A binder that docks against helices must solve two chemical problems at once: it has to cover exposed nonpolar side chains with something of matching shape, and accommodate the charged groups scattered among them. Here the helices belonged to a tetratricopeptide repeat protein from Bacteroidales, and the binder was a nanobody.

Target sequence: MNAPEAIKLLSDYIARNPEDDEAYTLRGLKHFGNGQRALAINDYLEAIRINPESRARLALKSANEILDFYNKDLFNP

Starting nanobody: EVQLQASGGGLVQAGGSLRLSCAASGRLFIFLEMAWFRQAPGKEREFVTAISDDGGSTSYTDSVKGRFTISRDNAKNTVYLEMNSLKPEDTAVYYCATGFADFSFLLRRPSDYNYWGQGTQVTVSS

The predicted pose of the binder on its target:
């Protein structure tokens, strides 16, 4: 299954399961591998909003050093 | 959450064959990359092979290329490892693993995977 197809199926799954943080992490990874960095970051942020301990925190940090600073402010309560 | 169960190990003579299975549960299996690792007594767990979510891409460690074949059946939520021309140095506990990282030809460390099955013992006698 190619990345656009996986993204479509994950989007359908997310529509039915909007609280499943792991699905957002997966869609973010597919977006990132498809060259869609901004969409990947948005999905990682949603996963982290749902679950602060999400593995998406590591993916986000690795994806963008400048946005890591910005996102640390979002995750410092 | 993903649960994995490896099976199909056993005792076989050198030159023989075995087929390992890894049954997965969970709603996201079709989006996951799957891998096999092995651990021999007194050694660290080592990467054996991996397969992409659709089965279109595979990766193998050098020592098993041409002898081992990974495959998956998404309808059955199962990953297979066909092991041919087995050698005594293939003796190990074999583990299947998965994670939410995208498939990568460089994902070789156990720490790159966050869901693990129970191991199945493969013993190859000379």
């Amino acid at each position: 299954m190619n990345a656009p197809e996986a993204i479509k199926l994950l989007s359908d799954y997310i529509a039915r399961n909007p609280e499943d943080d792991e699905a957002y992490t997966l869609r973010g990874l597919k977006h990132f591998g498809n060259g869609q960095r901004a969409l990947a970051i948005n999905d990682y942020l949603e996963a982290i909003r749902i679950n602060p301990e999400s593995r998406a925190r590591l993916a986000l940090k690795s994806a963008n050093e400048i946005l890591d600073f910005y996102n640390k402010d979002l995750f410092n309560p | 959450e993903v649960q994995l169960q490896a099976s199909g190990g056993g005792l076989v003579q050198a030159g023989g064959s075995l087929r390992l299975s890894c049954a997965a549960s969970g709603r996201l299996f079709i989006f996951l990359e799957m891998a096999w690792f092995r651990q021999a007594p007194g050694k660290e767990r080592e990467f054996v092979t991996a397969i992409s979510d659709d089965g279109g891409s595979t990766s193998y460690t050098d020592s098993v290329k041409g002898r081992f074949t990974i495959s998956r059946d998404n309808a059955k939520n199962t990953v297979y490892l066909e092991m041919n021309s087995l050698k005594p140095e293939d003796t190990a506990v074999y583990y299947c693993a998965t994670g939410f990282a995208d498939f990568s030809f460089l994902l070789r460390r156990p720490s790159d995977y966050n869901y693990w099955g129970q191991g199945t013992q493969v013993t190859v006698s000379s």

All structures and effects on binding were computed, and none was measured. Residues are numbered sequentially along each chain, not by an antibody scheme. Each step mutated the incumbent, the best nanobody so far, and was judged against it.

The first step put histidine in place of Phe100, in CDR3, and was predicted to diminish binding. Phenylalanine had rested against the target's Glu22 and Leu26, whereas the variant could not be placed reliably. A smaller, more polar ring was probably a poorer cover for the leucine.

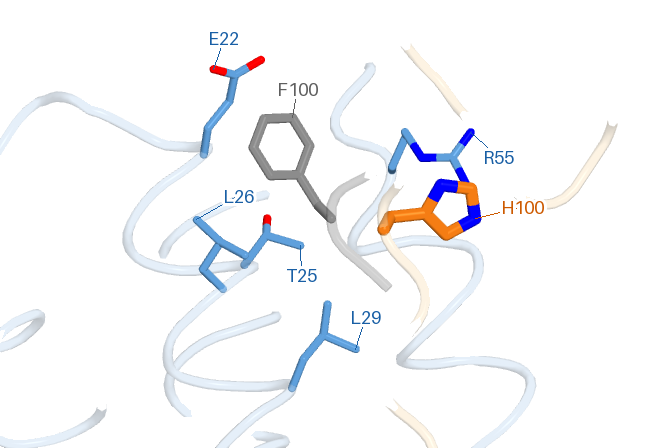
Histidine in place of Phe100, overlaid on the earlier pose near target Glu22, Leu26 and Arg55, with the old side chain gray, the new one orange and target residues blue. Throughout, dashed lines are the polar contacts of just the one model drawn; the text follows the consensus of the predictions, so the two can differ.

Threonine in place of Leu28 (CDR1), glutamate in place of Asp54 (CDR2) and arginine in place of Tyr115 (CDR3) were together predicted to diminish binding. Leu28 had nestled among the target's Tyr13, Glu22, Ala23 and Leu26, while Asp54 had hydrogen-bonded to the target's Met1 backbone and Tyr115 to its Glu22. No dependable pose emerged, and no single mutation could be blamed.

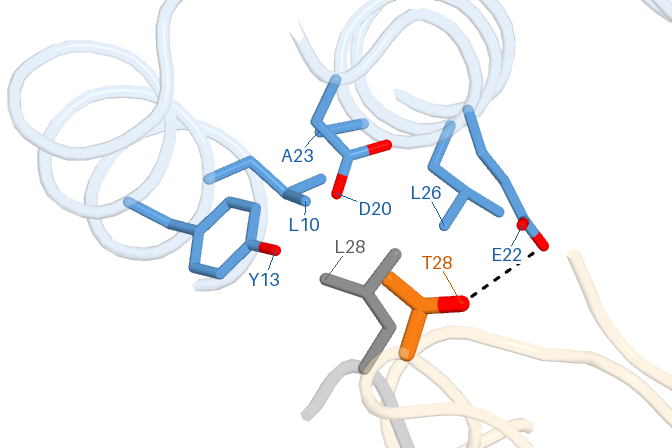
Threonine in place of Leu28, near target Tyr13, Glu22, Ala23 and Leu26.

Isoleucine in place of Phe31, in CDR1, was predicted to diminish binding. The ring had lain on a nonpolar patch formed by the target's Met1, Ala6, Leu9 and Leu10. The variant's placement was uncertain, suggesting that hydrophobicity alone did not suffice there.

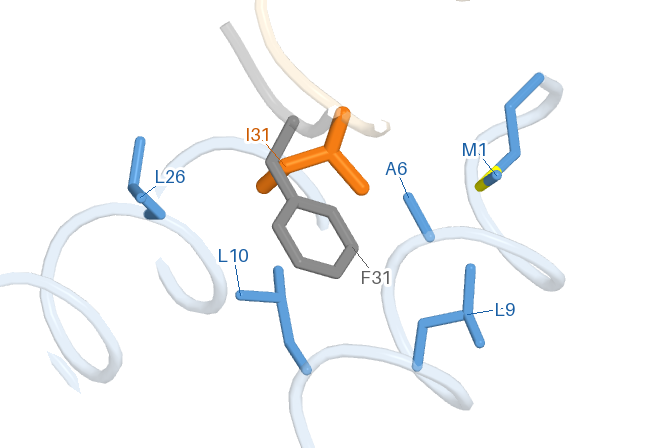
Isoleucine in place of Phe31, near target Met1, Ala6, Leu9 and Leu10.

Step four combined glycine in place of Arg27, valine in place of Leu28 and leucine in place of Phe31, and was predicted to diminish binding. All three CDR1 side chains shrank, including the arginine that had leaned on the target's Tyr13. Their combined loss of bulk may explain why no clear pose remained.

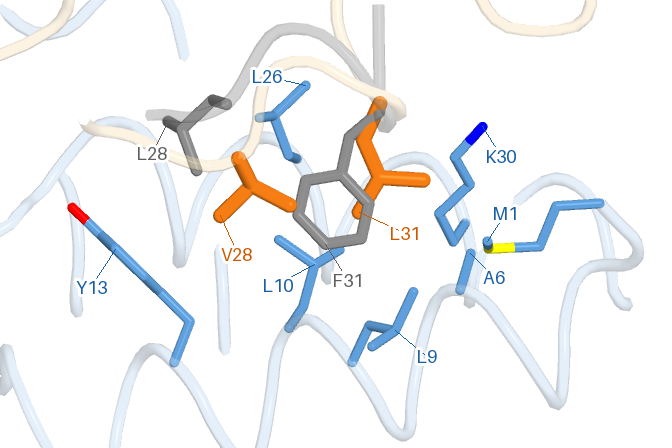
Leucine in place of Phe31 and valine in place of Leu28, near target Leu10, Tyr13 and Leu26.

With histidine in place of Phe31, the prediction was again for diminished binding. Histidine kept a flat ring but offered polar nitrogens to the target's hydrocarbon patch, a plausible reason for the ill-defined complex.

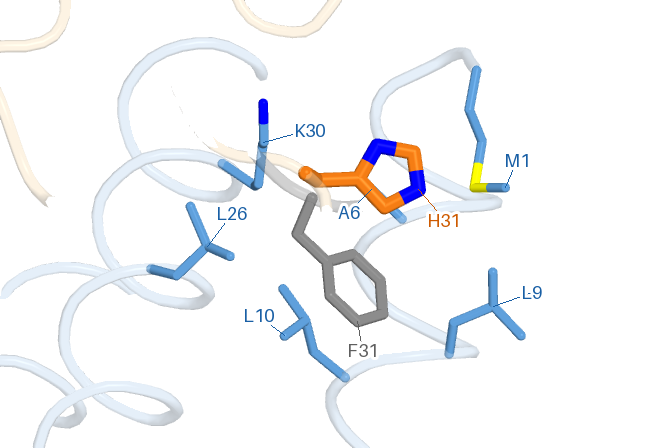
Histidine in place of Phe31, near target Ala6, Leu9 and Leu10.

Step six introduced lysine in place of Leu32 (CDR1), tryptophan in place of Phe100 and aspartate in place of Asn114 (CDR3), and was predicted to boost binding. Lysine preserved leucine's contact with the target's Leu26. Tryptophan kept phenylalanine's partners and also reached the target's Thr25, Leu29 and Arg55. Asn114 had touched that arginine, whereas aspartate sat near the like charge of target Glu22. The broader ring was the likeliest source of the gain, although its effect was not isolated. This triple mutant became the incumbent.

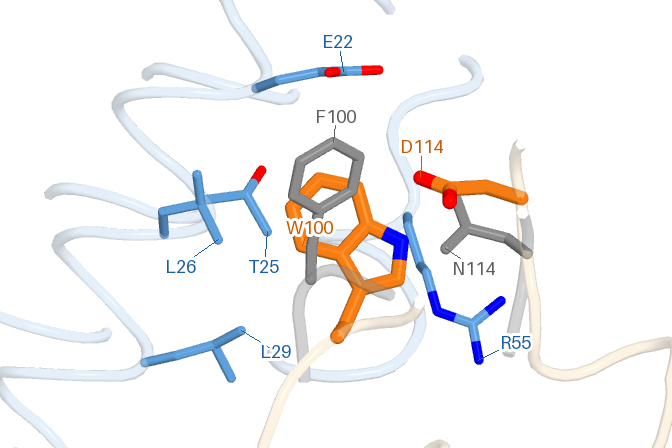
Tryptophan in place of Phe100 and aspartate in place of Asn114, near target Glu22, Thr25, Leu26, Leu29 and Arg55.

Glycine in place of Phe31 was predicted to diminish binding sharply. In the new incumbent, the ring touched the target's Leu26 as well as its earlier patch. Glycine had no side chain to cover either, and the model found no convincing pose.

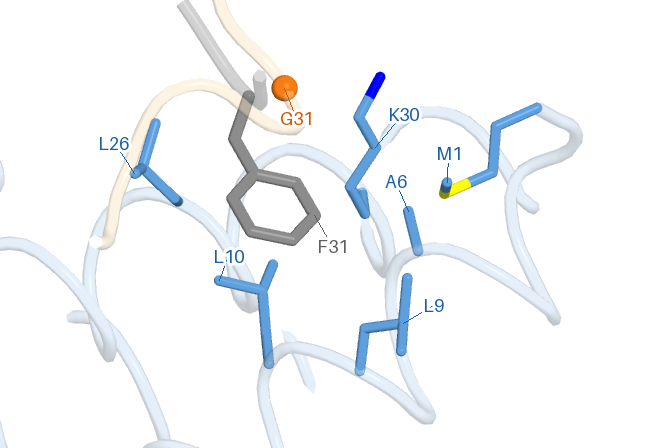
Glycine in place of Phe31, near target Leu9, Leu10 and Leu26.

Isoleucine in place of Leu28, tyrosine in place of Asp54 and tryptophan in place of Tyr115 were jointly predicted to diminish binding greatly. Asp54 now only grazed the target's Met1, so it had little to lose. The packing of Leu28 and the hydrogen bond from Tyr115 to target Glu22 were also at stake, but without a reliable pose the causes could not be separated.

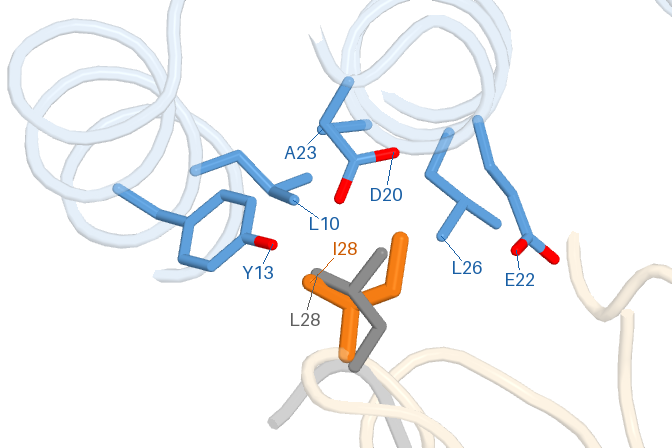
Isoleucine in place of Leu28, near target Tyr13, Glu22, Ala23 and Leu26.

Step nine, tyrosine in place of Phe31, was predicted to diminish binding severely. Adding just a hydroxyl left the docking uncertain. The nonpolar patch may have offered that group neither room nor a hydrogen-bonding partner.

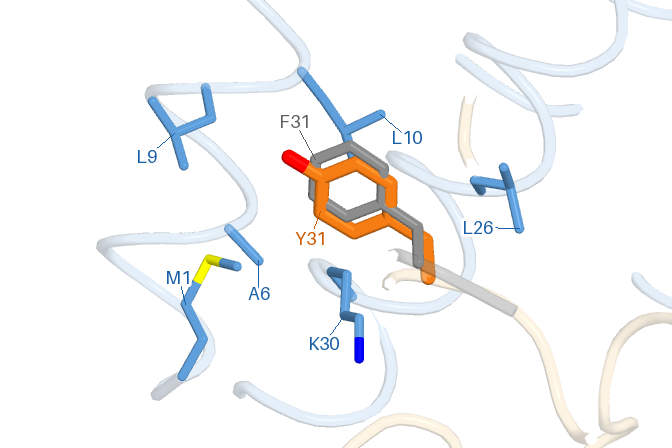
Tyrosine in place of Phe31, near target Met1, Ala6, Leu9 and Leu10.

For valine in place of Phe31, the model predicted greatly diminished binding and settled on no pose. Valine was suitably nonpolar, but presumably too short to span from the target's Met1 to its Leu26.

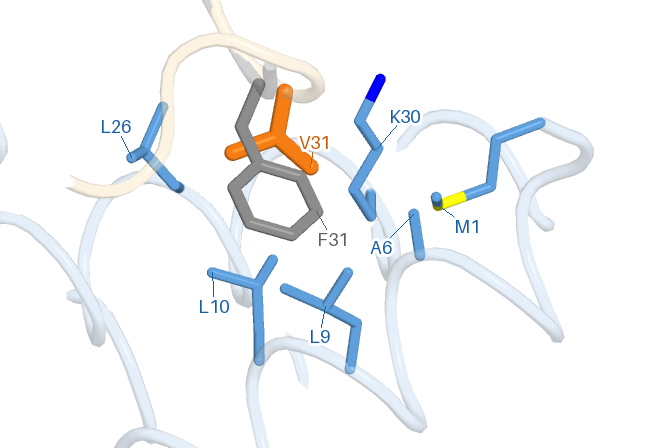
Valine in place of Phe31, near target Met1, Leu10 and Leu26.

Isoleucine in place of Phe31, now tried in the triple mutant, was predicted to diminish binding steeply. The pose was again unresolved, so the gains made elsewhere apparently could not compensate for the missing ring.

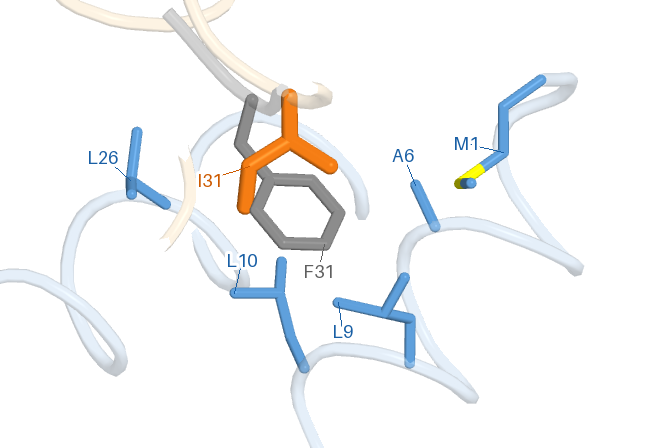
Isoleucine in place of Phe31, near target Ala6, Leu9, Leu10 and Leu26.

Step twelve put leucine in place of Asp53 (CDR2), serine in place of Asp54 and glycine in place of Asp114, and was predicted to diminish binding greatly. The variant had no trustworthy pose. Of the carboxylates removed, only Asp53 had formed a salt bridge, with the target's Lys30, which made it the leading suspect.

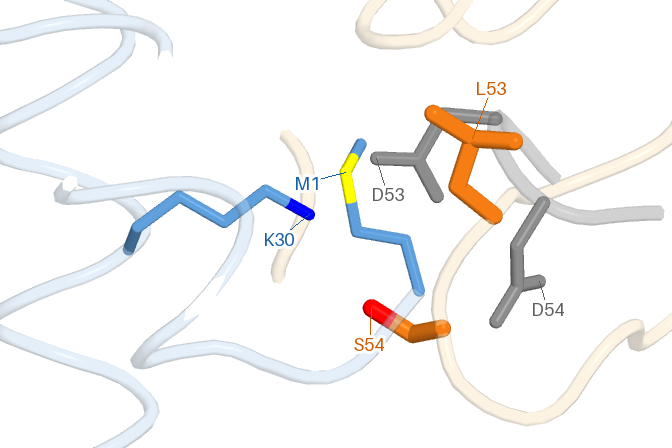
Leucine in place of Asp53 and serine in place of Asp54, overlaid on the earlier pose near target Met1 and Lys30.

Valine in place of Ile30, in CDR1, was predicted to diminish binding. Both side chains merely brushed the target's Met1, so local contacts did not explain the result. Farther away, the binder's Tyr115 stopped packing against target Glu22, hinting at an indirect effect.

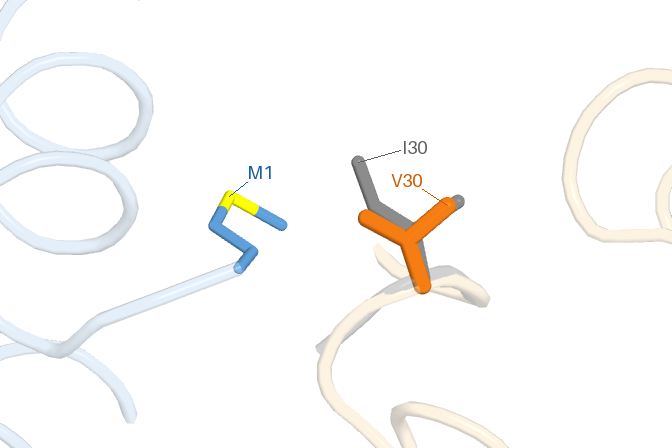
Valine in place of Ile30, near target Met1.

Asparagine in place of Asp53 was predicted to diminish binding. The salt bridge to the target's Lys30 dwindled to a glancing contact. Because the amide kept nearly the same shape, this comparison pointed to the negative charge as the useful feature.

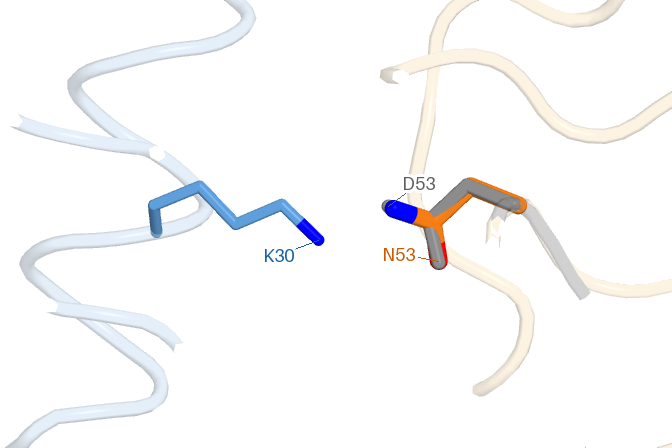
Asparagine in place of Asp53, near target Lys30.

Step fifteen combined isoleucine in place of Leu28, leucine in place of Ile30 and asparagine in place of Asp53, and was predicted to diminish binding markedly. Asparagine alone had left a recognizable pose, but this variant had none. The altered branching in CDR1 probably added to the cost of the lost charge.

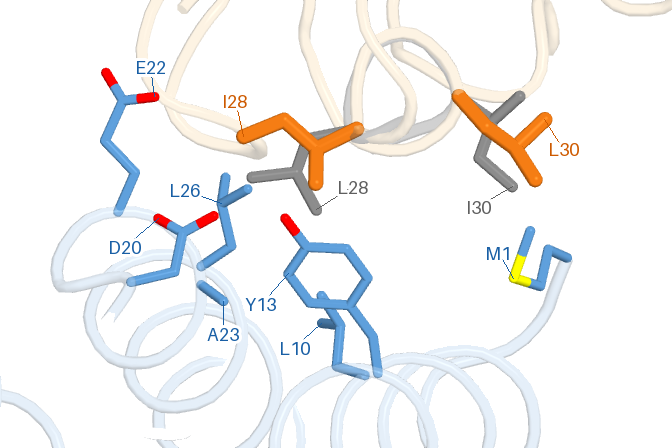
Isoleucine in place of Leu28 and leucine in place of Ile30, near target Met1, Tyr13 and Leu26.

Leucine in place of Lys32, leucine in place of Trp100 and serine in place of Ala101 (CDR3) were predicted to diminish binding. Position 32 still met the target's Leu26, and position 101 still skimmed its Leu29. Leu100 kept target Thr25 and Leu26 but lost Glu22, Leu29 and Arg55. Elsewhere, the binder's Asp114 left target Glu22 for a salt bridge with Arg55, and the binder's Glu1 gained a backbone hydrogen bond to Glu22. These polar gains apparently did not repay the lost packing.

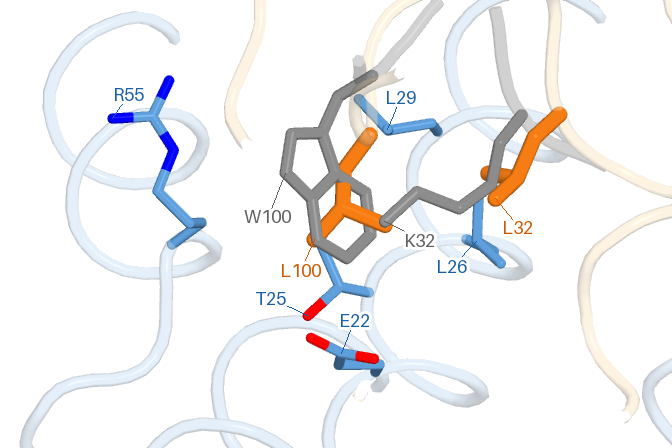
Leucine in place of both Trp100 and Lys32, near target Glu22, Thr25, Leu26, Leu29 and Arg55.

On its own, isoleucine in place of Leu28 was predicted to diminish binding drastically, with no well-defined pose. The two residues are isomers, so the niche between the target's Tyr13, Glu22, Ala23 and Leu26 seemed to select for shape, disfavoring a branch next to the backbone. This mutation could have accounted for much of the loss in steps eight and fifteen.

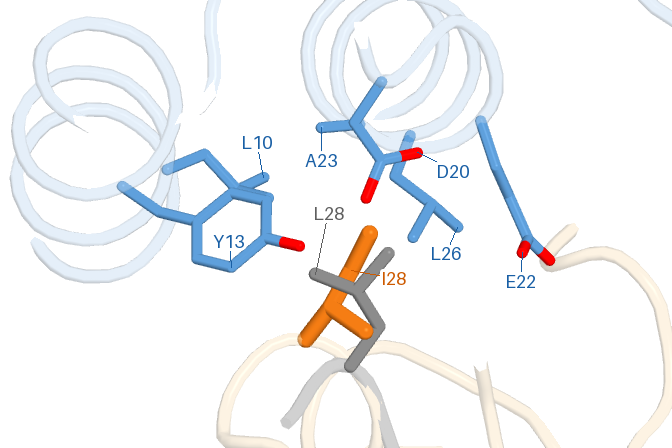
Isoleucine in place of Leu28, near target Tyr13, Ala23 and Leu26.

Proline in place of Tyr115 was predicted to boost binding greatly. Tyrosine had packed against and hydrogen-bonded to the target's Glu22, whereas proline lay against its Arg55. The binder's Asp114 escaped the repulsion of Glu22 and paired with Arg55, and its Lys32 now touched Glu22. In CDR3, Trp100 gained a hydrogen bond between its backbone and that of target Ala59, and Phe105 reached target Ile66. Proline restricts the backbone, and may have favored a loop shape that fitted better overall. This variant became the incumbent.

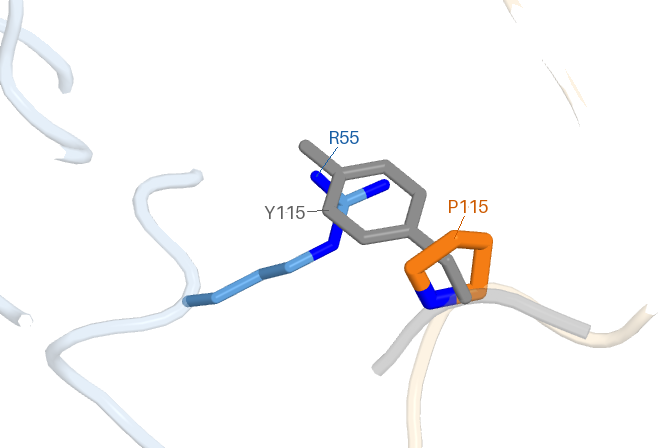
Proline in place of Tyr115 near target Arg55, with the old binder overlaid on the new pose.

Arginine in place of Glu33 (CDR1), leucine in place of Trp100 and asparagine in place of Asp114 were predicted to diminish binding heavily. Neither residue at position 33 made a lasting contact. Leu100 retained only the target's Arg55, and Asn114 kept a backbone hydrogen bond to that arginine but lost the salt bridge and packing. The pose shifted, separating the binder's Phe105 from target Ile66 and its Arg109 from both a salt bridge with target Glu65 and the like charge of Lys61. Lost ring area and lost charge may both have contributed.

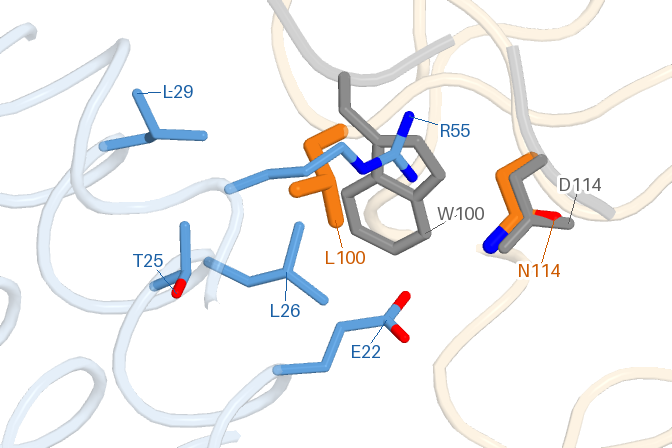
Leucine in place of Trp100 and asparagine in place of Asp114 near target Glu22, Leu26 and Arg55, with the old binder overlaid on the new pose.

The best design was therefore that of step eighteen, carrying Lys32, Trp100, Asp114 and Pro115. It had a confidently modelled interface and was predicted to bind far better than the starting nanobody.

Final nanobody: EVQLQASGGGLVQAGGSLRLSCAASGRLFIFKEMAWFRQAPGKEREFVTAISDDGGSTSYTDSVKGRFTISRDNAKNTVYLEMNSLKPEDTAVYYCATGWADFSFLLRRPSDYDPWGQGTQVTVSS

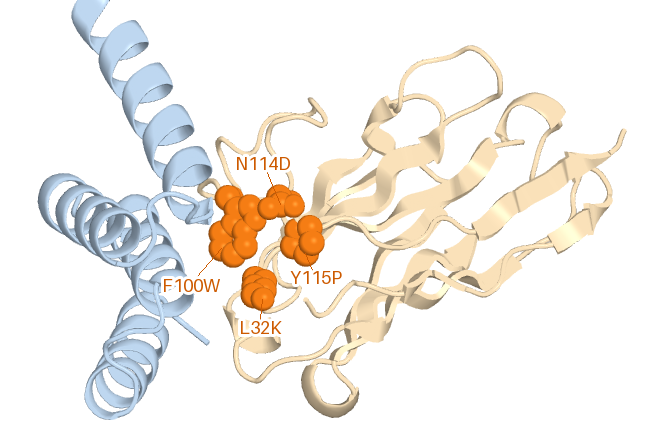
The final complex, with the target pale blue, the binder pale orange and the side chains that differ from the start as orange spheres.

For this target, the predictions favored three nonpolar anchors on the binder: leucine at position 28 beside the target's Tyr13 and Ala23, phenylalanine at 31 over its Met1, Ala6, Leu9 and Leu10, and a broad ring at 100 against its Thr25, Leu26 and Leu58. Around them, the favored design paired charges, with Asp53 meeting target Lys30, Lys32 meeting target Glu22 and Asp114 meeting target Arg55, although only the first pairing was tested alone. Proline at 115 was preferred even at the price of a hydrogen bond. The predictions argued against branching next to the backbone at 28, every replacement tried at 31, smaller side chains at 100, trimming Ile30 and neutralizing Asp53.